Biochemist: The target is a STAS domain-containing protein from Streptomycetaceae: MTLSDRFRSRPAPPPVLAPQGEFDLNTLAPLEAEIEAAIAQRCGVVLDASNITFADSTFLRLVLATHHRTDLRIAAPSPAVSRLFHIVGANAVLRLFPTLEDALAH

The starting nanobody, numbered sequentially along its chain, is: AVQLQASGGGFVQPGGSLRLSCAASGFTISTFDLGWFRQAPGKEREFVSYIFSINGSTYYEDSVKGRFTISRDNSKNTVYLQMNSLRAEDTATYYCAAYKTDSATREPYAYWGQGTQVTVSS

Predicted starting complex, target first:
Amino acid sequence: MTLSDRFRSRPAPPPVLAPQGEFDLNTLAPLEAEIEAAIAQRCGVVLDASNITFADSTFLRLVLATHHRTDLRIAAPSPAVSRLFHIVGANAVLRLFPTLEDALAH
Amino acid sequence: AVQLQASGGGFVQPGGSLRLSCAASGFTISTFDLGWFRQAPGKEREFVSYIFSINGSTYYEDSVKGRFTISRDNSKNTVYLQMNSLRAEDTATYYCAAYKTDSATREPYAYWGQGTQVTVSS
Repeated sequence: MTLSDRFRSRPAPPPVLAPQGEFDLNTLAPLEAEIEAAIAQRCGVVLDASNITFADSTFLRLVLATHHRTDLRIAAPSPAVSRLFHIVGANAVLRLFPTLEDALAH
Repeated sequence: AVQLQASGGGFVQPGGSLRLSCAASGFTISTFDLGWFRQAPGKEREFVSYIFSINGSTYYEDSVKGRFTISRDNSKNTVYLQMNSLRAEDTATYYCAAYKTDSATREPYAYWGQGTQVTVSS
């Protein structure tokens, strides 16, 4: 493998989004915009959910919609996000990874 | 007492249709998200479909998309699953659920219905 082949054949890494704080109907719009921009790159999306302190069903709706639109990987879900996914059973359909490193290795 | 009563299951041939109903009592569904799940013997419970309270948008698992339709009728306090083009692999017990985030505690909670059996066999 030549140096040139390494640069030419390497796929672009997926964008990593790392939202912080609370996500509900009133606070979701900036994350929606970031997700739209990330989907446009057509490389999948990695969502680092470790700093999300609250999320309700409007966040869940966005995540499920994104899952159908692109290769969404969700890394290191916070306790709040984990509880939401588990109670609704979304953990069975979403690609969840215990760490950001794990999500990026896929 | 809070209840979700699922009904409408039965035996049907492949390609047939069924409509499941889940009637709520003891609470009103209007502010809840509502979902349908299924479990075949020896398998884990699967997510089938979901309808969000905030805007009525819907979600479907890939295997049922285009064949199943979730809907809600708040005036009858009932959620439905219209199942068309049924296949043998759709055979399962179907469960309905209602989800909400408690505004005071900020924790999600759920009410679950008892299941109704759907059997698709020639």

Structural biologist: All structures and binding effects here are computed predictions, not laboratory measurements.

Biochemist: What does Y59L+Y99H+T101A do to the nanobody?

Structural biologist: It is expected to hurt badly. Originally, Tyr59 in CDR2 touches target Leu64 and hydrogen-bonds to His68. In CDR3, Tyr99 meets target Ile87 and Val88, and Thr101 meets target Phe54. The new design cannot be placed reliably, and no single substitution can be blamed.

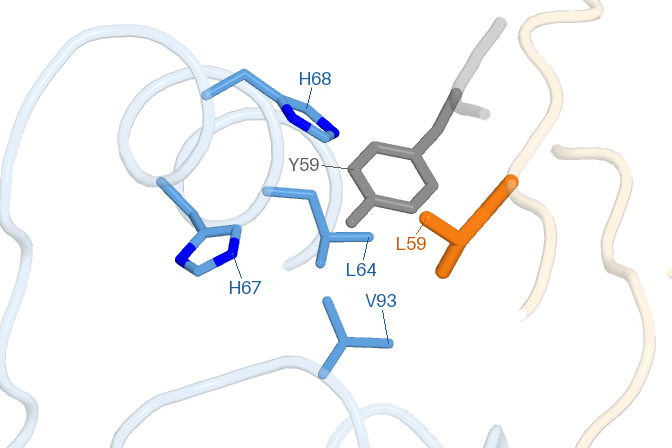
Y59L near target Leu64, His67, His68 and Val93, with the old side chain gray, the new orange and target residues blue. Each close-up shows one of several predicted models, with close polar atoms joined by dashes; only those that persist from model to model count as bonds in the text.

Biochemist: How about Y50F in CDR2?

Structural biologist: That is expected to make little difference, so the parent sequence stays. The ring trades target Leu60 for Val88, and binder Ala110 picks up target Ile87, perhaps a roughly even hydrophobic exchange.

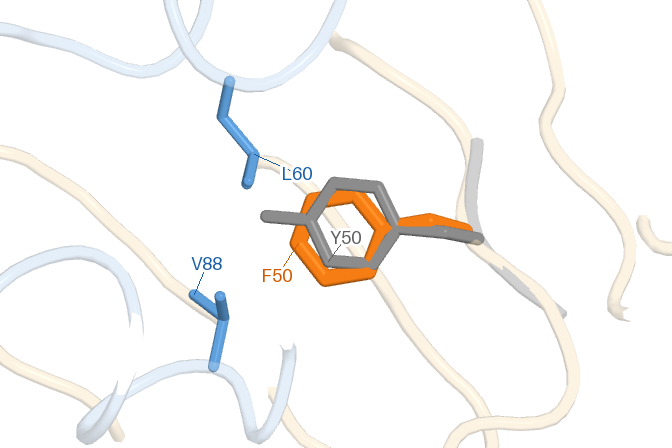
Y50F beside target Leu60 and Val88.

Biochemist: And F52Q, in the same loop?

Structural biologist: Here it is expected to hurt greatly. Phe52 lies against target Ser57, Leu60 and Arg61, whereas glutamine yields no dependable pose. This arrangement may need the ring's nonpolar surface.

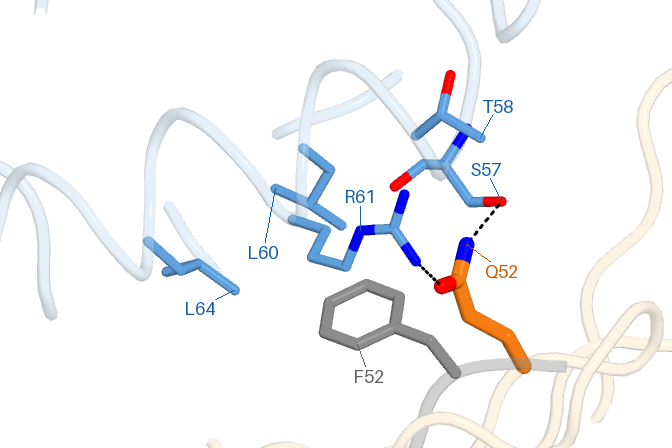
F52Q among target Ser57, Thr58, Leu60, Arg61 and Leu64.

Biochemist: What happens with I54Y+N55D?

Structural biologist: This CDR2 pair is expected to help, and joins the parent sequence. Tyr54 keeps isoleucine's contacts with target Leu25 and Thr58 and adds Arg61. Asp55 forms a salt bridge with that arginine, which Asn55 only grazes, and binder Ala110 gains target Ile87. Charge pairing plausibly contributes, though neither substitution is isolated.

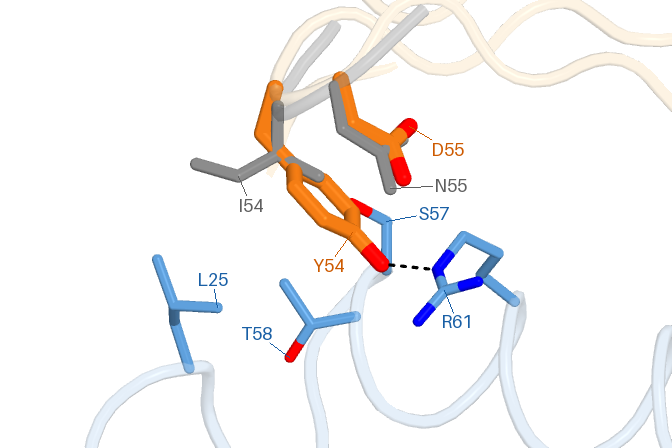
I54Y+N55D with target Leu25, Ser57, Thr58 and Arg61.

Biochemist: From there, what about Y54P+Y59R+Y99A?

Structural biologist: Together they are expected to hurt severely. Pro54 has no stable contact, Arg59 gives up target Leu64, His68 and Val93 to brush Ala65, and Ala99 keeps target Val88 but loses Ile87. Binder Tyr50 also loses its packing. Removing so much aromatic surface probably outweighs binder Phe37 newly reaching target Gly89.

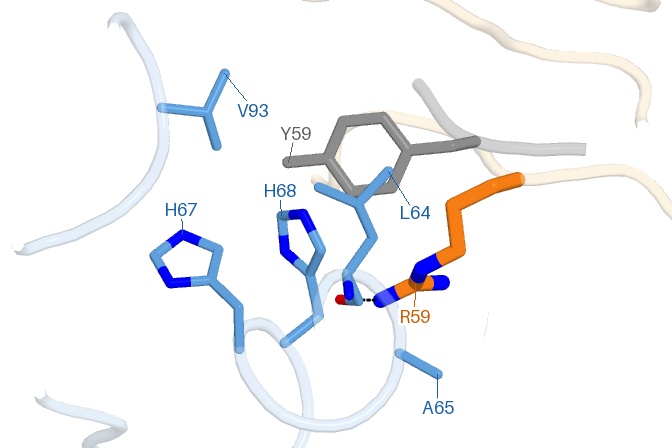
Y59R near target Leu64, Ala65, His68 and Val93.

Biochemist: And A104K in CDR3?

Structural biologist: It is expected to be neutral, and is not kept. Neither alanine nor lysine makes lasting contact with the target.

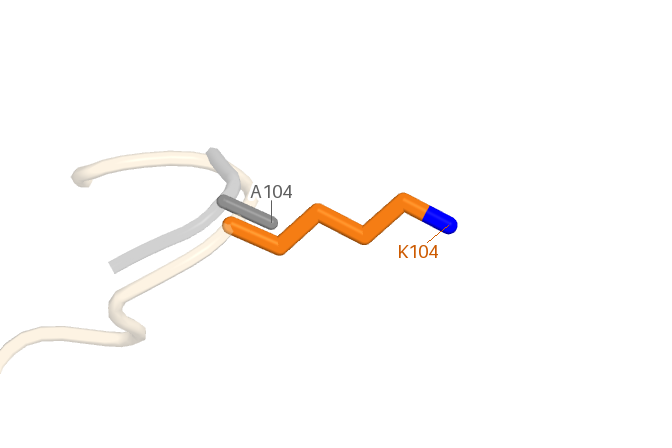
A104K, with no target residue close enough to draw.

Biochemist: How does D33E+R106Y fare?

Structural biologist: The design is expected to hurt binding considerably. In CDR1, Glu33 preserves aspartate's hydrogen bond to target Ser57. In CDR3, Tyr106 still rests on target Phe54 but lacks arginine's salt bridge to Glu22. That loss is a likely cause, although the longer Glu33 may matter too.

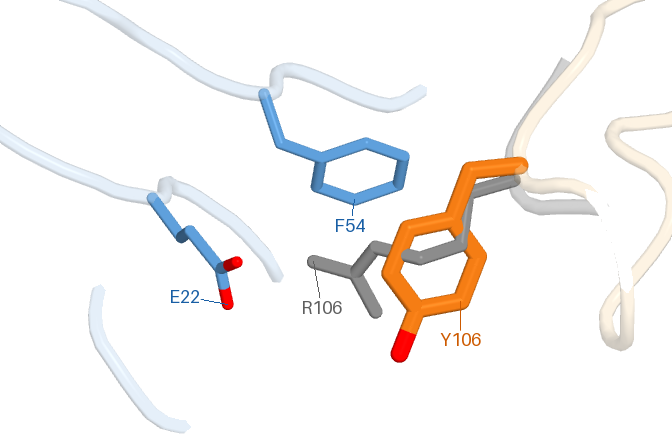
R106Y beside target Glu22 and Phe54.

Biochemist: What about D33E+S57D+R106S?

Structural biologist: This too is expected to hurt badly. In the parent sequence, the binder's own Ser57 in CDR2 skims target Arg61, while Asp33 and Arg106 make the polar links just described. No trustworthy pose emerges afterward, possibly because serine offers neither arginine's charge nor its reach.

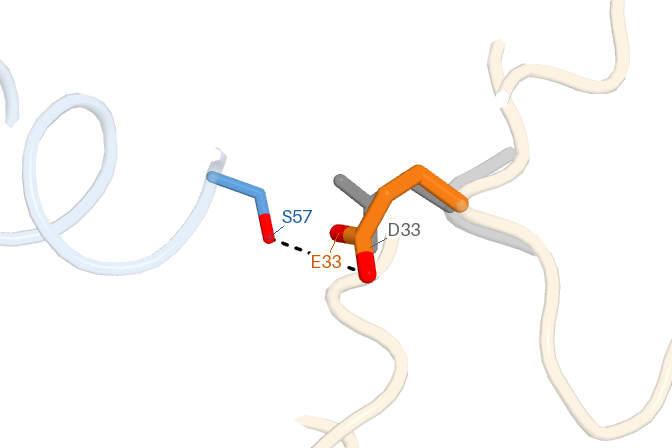
D33E next to target Ser57.

Biochemist: And S57R+R106V?

Structural biologist: They are expected to hurt greatly, leaving the binder's placement uncertain. Val106 cannot pair with target Glu22, and Arg57 might repel target Arg61. Every design replacing Arg106 suffers, though always alongside other substitutions.

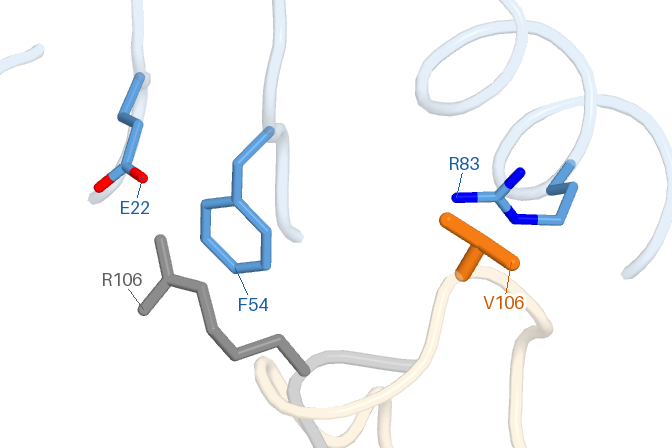
R106V laid onto the earlier design's pose, near target Glu22, Phe54 and Arg83.

Biochemist: What comes of F52V+Y54L+T101V?

Structural biologist: That combination is expected to hurt heavily. Beforehand, Phe52 covers target Leu60 and Arg61, Tyr54 meets target Leu25, Thr58 and Arg61, and Thr101 touches target Phe54. Smaller aliphatic groups may fill this surface poorly, but there is no reliable pose to check.

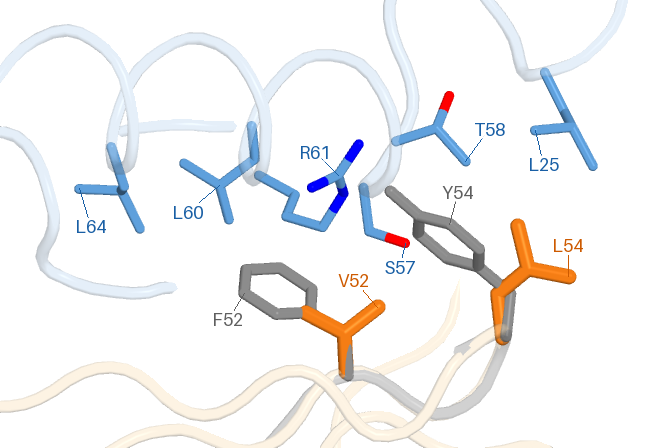
F52V+Y54L laid onto the earlier design's pose, near target Leu25, Thr58, Leu60 and Arg61.

Biochemist: How about Y54D+P108S?

Structural biologist: It is expected to hurt. Asp54 swaps tyrosine's broad packing for a salt bridge to target Arg61. In CDR3, Pro108 sits against target Arg83 and Ile87, while Ser108 hardly reaches Ile87. Binder Glu107 loses its bridge to target Arg83, and binder Ala110 leaves Ile87. Despite new contacts with target Leu84 and Asp56, the loop may sit less well without proline's rigidity.

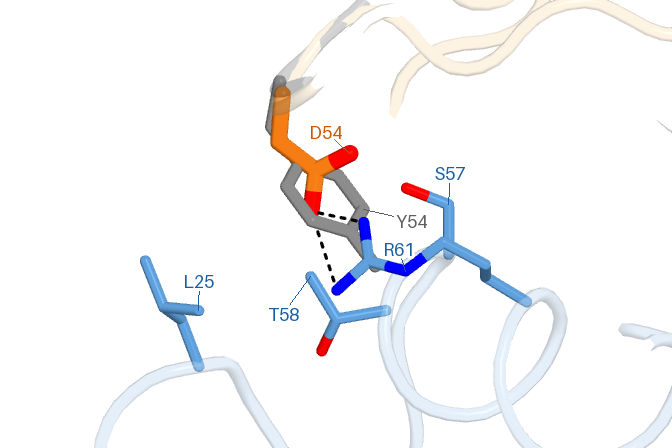
Y54D among target Leu25, Ser57, Thr58 and Arg61.

Biochemist: And Y59Q+T101V+P108F?

Structural biologist: These are expected to hurt a great deal. Gln59 keeps target Leu64 and hydrogen-bonds to His68, but loses Val93. Val101 adds target Asp56, and Phe108 adds target Leu84. Again, however, binder Glu107 loses its salt bridge and Ala110 its packing, which suggests that added contacts do not make up for disturbing CDR3.

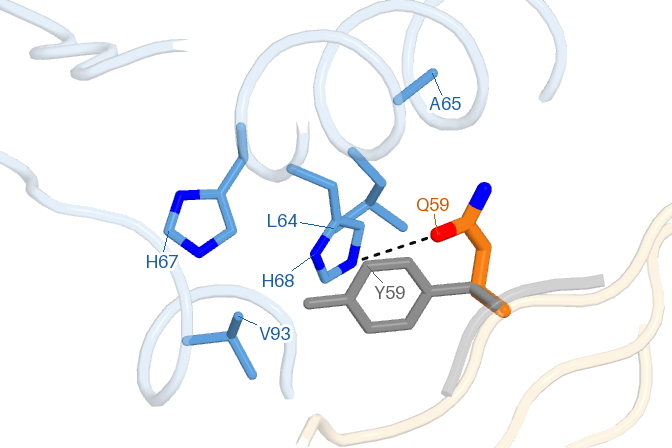
Y59Q near target Leu64, Ala65, His68 and Val93.

Biochemist: What does Y50D+Y54A+A104K do?

Structural biologist: It is expected to help, and becomes the parent sequence. The pose shifts, with Asp50 forming a salt bridge to target Arg61 in place of tyrosine's packing on Leu60 and Val88. Ala54 gives up its predecessor's contacts, Lys104 has no steady partner, and binder Asp55 loses its bridge to Arg61.

Meanwhile, binder Ser57 gains a backbone hydrogen bond with that arginine, framework Phe47 moves from target Val93 to Leu64, and binder Phe52 from target Leu60 to Thr58. Resettling around Arg61 may explain the gain, but credit belongs to the set.

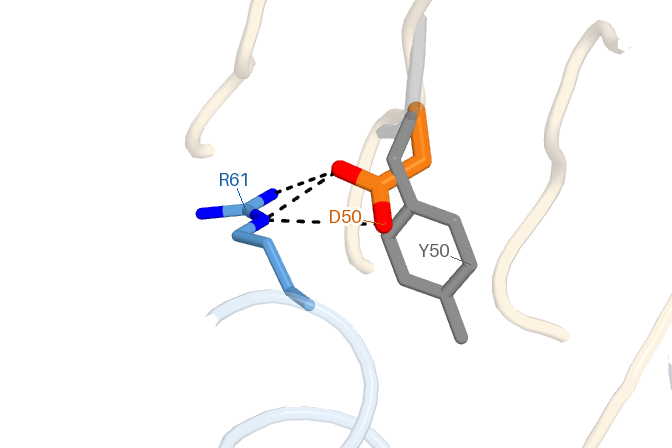
Y50D beside target Arg61, with the old binder laid onto the new pose.

Biochemist: What about F52Y+Y109V?

Structural biologist: The pair is expected to hurt sharply. Tyr52 retains target Thr58 and Arg61 but loses Ser57, and binder Glu107 stops packing against target Arg83. Position 109 in CDR3 only grazes target Ile87 either way.

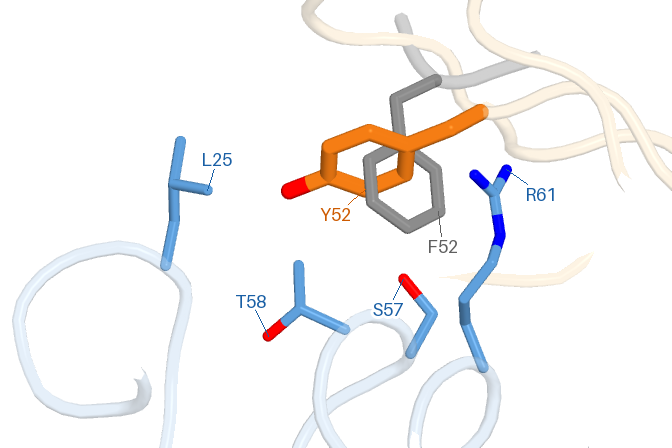
F52Y with target Leu25, Ser57, Thr58 and Arg61.

Biochemist: And F52Y+Y109F?

Structural biologist: This is also expected to hurt greatly. Tyr52 keeps target Thr58, reaches Leu25 and hydrogen-bonds to Asp56, but leaves Ser57 and Arg61. Phe109 remains marginal. The hydroxyl added at 52 may fit poorly in both designs, although each also removes one at 109.

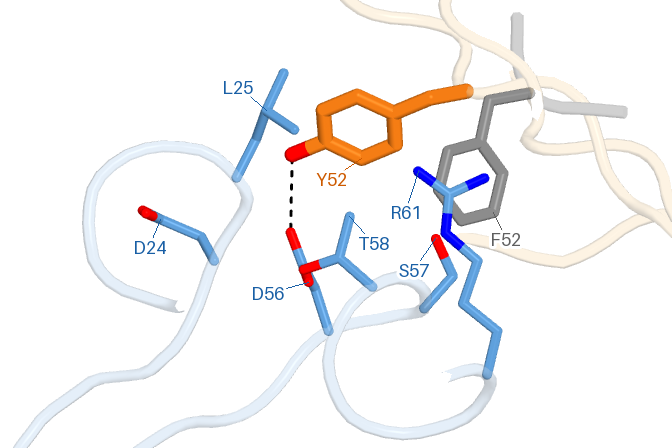
F52Y near target Leu25, Asp56, Ser57, Thr58 and Arg61.

Biochemist: What does Y109R do alone?

Structural biologist: It is expected to hurt. Arginine, like tyrosine, merely brushes target Ile87, so the effect seems indirect. Framework Phe37 loses target Val88, and framework Trp112 loses its hydrogen bond to the target's Ile87 backbone. New contacts elsewhere with target His68, Leu60 and Val88 apparently fail to compensate.

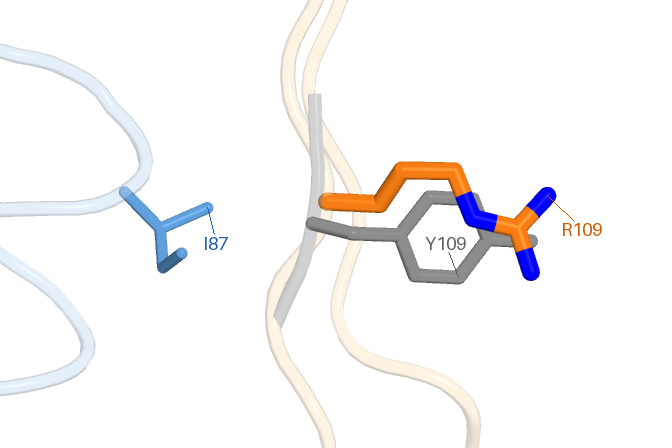
Y109R beside target Ile87.

Biochemist: How does F52Q fare in this parent sequence?

Structural biologist: Now it is expected to help, and it is carried forward. Gln52 keeps phenylalanine's contacts with target Ser57, Thr58 and Arg61, and adds a hydrogen bond to that serine's backbone. In the starting pose, this position also touches target Leu60. Its more polar surroundings after the shift may explain the reversal.

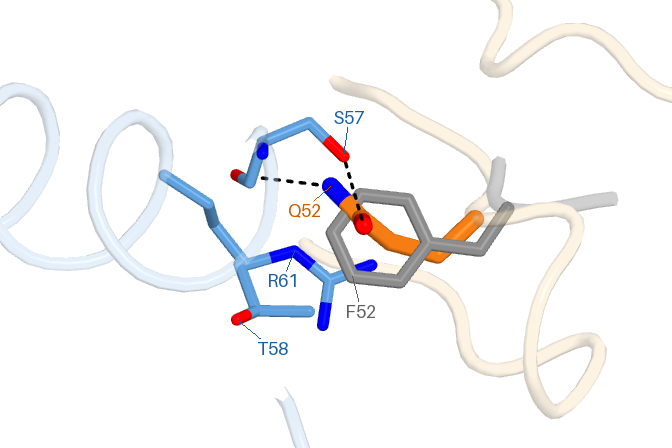
F52Q among target Ser57, Thr58 and Arg61.

Biochemist: And S57N on the binder?

Structural biologist: That substitution is expected to hurt. Asn57 keeps the backbone hydrogen bond with target Arg61 but loses serine's additional hydrogen bond to it. The short hydroxyl probably suits the spacing better.

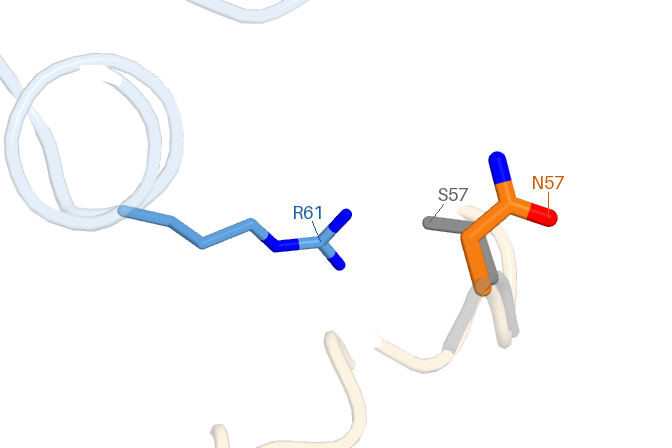
S57N next to target Arg61.

Biochemist: Which design is best overall?

Structural biologist: The one carrying Y50D+F52Q+I54A+N55D+A104K, predicted to bind far better than the start, with a confidently modelled interface: AVQLQASGGGFVQPGGSLRLSCAASGFTISTFDLGWFRQAPGKEREFVSDIQSADGSTYYEDSVKGRFTISRDNSKNTVYLQMNSLRAEDTATYYCAAYKTDSKTREPYAYWGQGTQVTVSS

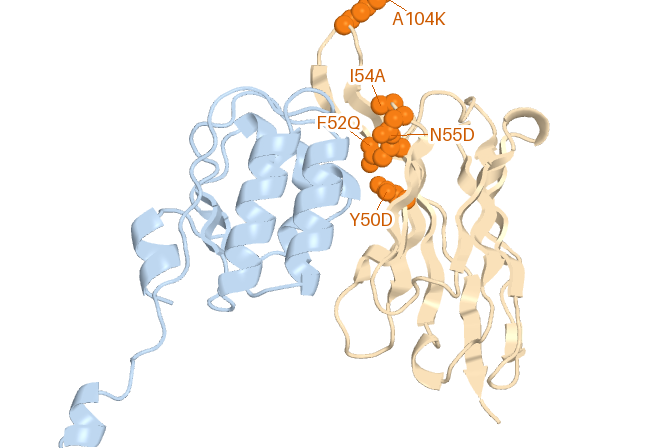
The final complex, with the target pale blue, the binder pale orange and side chains that differ from the start as orange spheres.

Biochemist: So what does this target want from a binder?

Structural biologist: The predictions favor a polar CDR2 gathered around target Arg61: aspartate at 50 for the salt bridge, serine at 57 for hydrogen bonds and, in that pose, glutamine at 52. Position 54 can then be small. Binder Asp33 hydrogen-bonds to target Ser57, and binder Tyr59 lies against target Arg61 and Ala65.

In CDR3, they favor complementary charges, with Arg106 facing target Glu22 and Glu107 facing target Arg83, while Thr101 meets target Phe54. The target's hydrophobic patch of Leu84, Ile87 and Val88 takes nonpolar surface from binder Tyr99, Pro108 and Ala110, supported by framework Phe37 and Trp112.

They argue against asparagine at binder position 57 and arginine at 109. From combined substitutions only, they also discourage tyrosine at 52 and replacing Tyr59, Tyr99, Arg106 or Pro108. These preferences can depend on the pose, so a rejected substitution deserves another look once the binder shifts.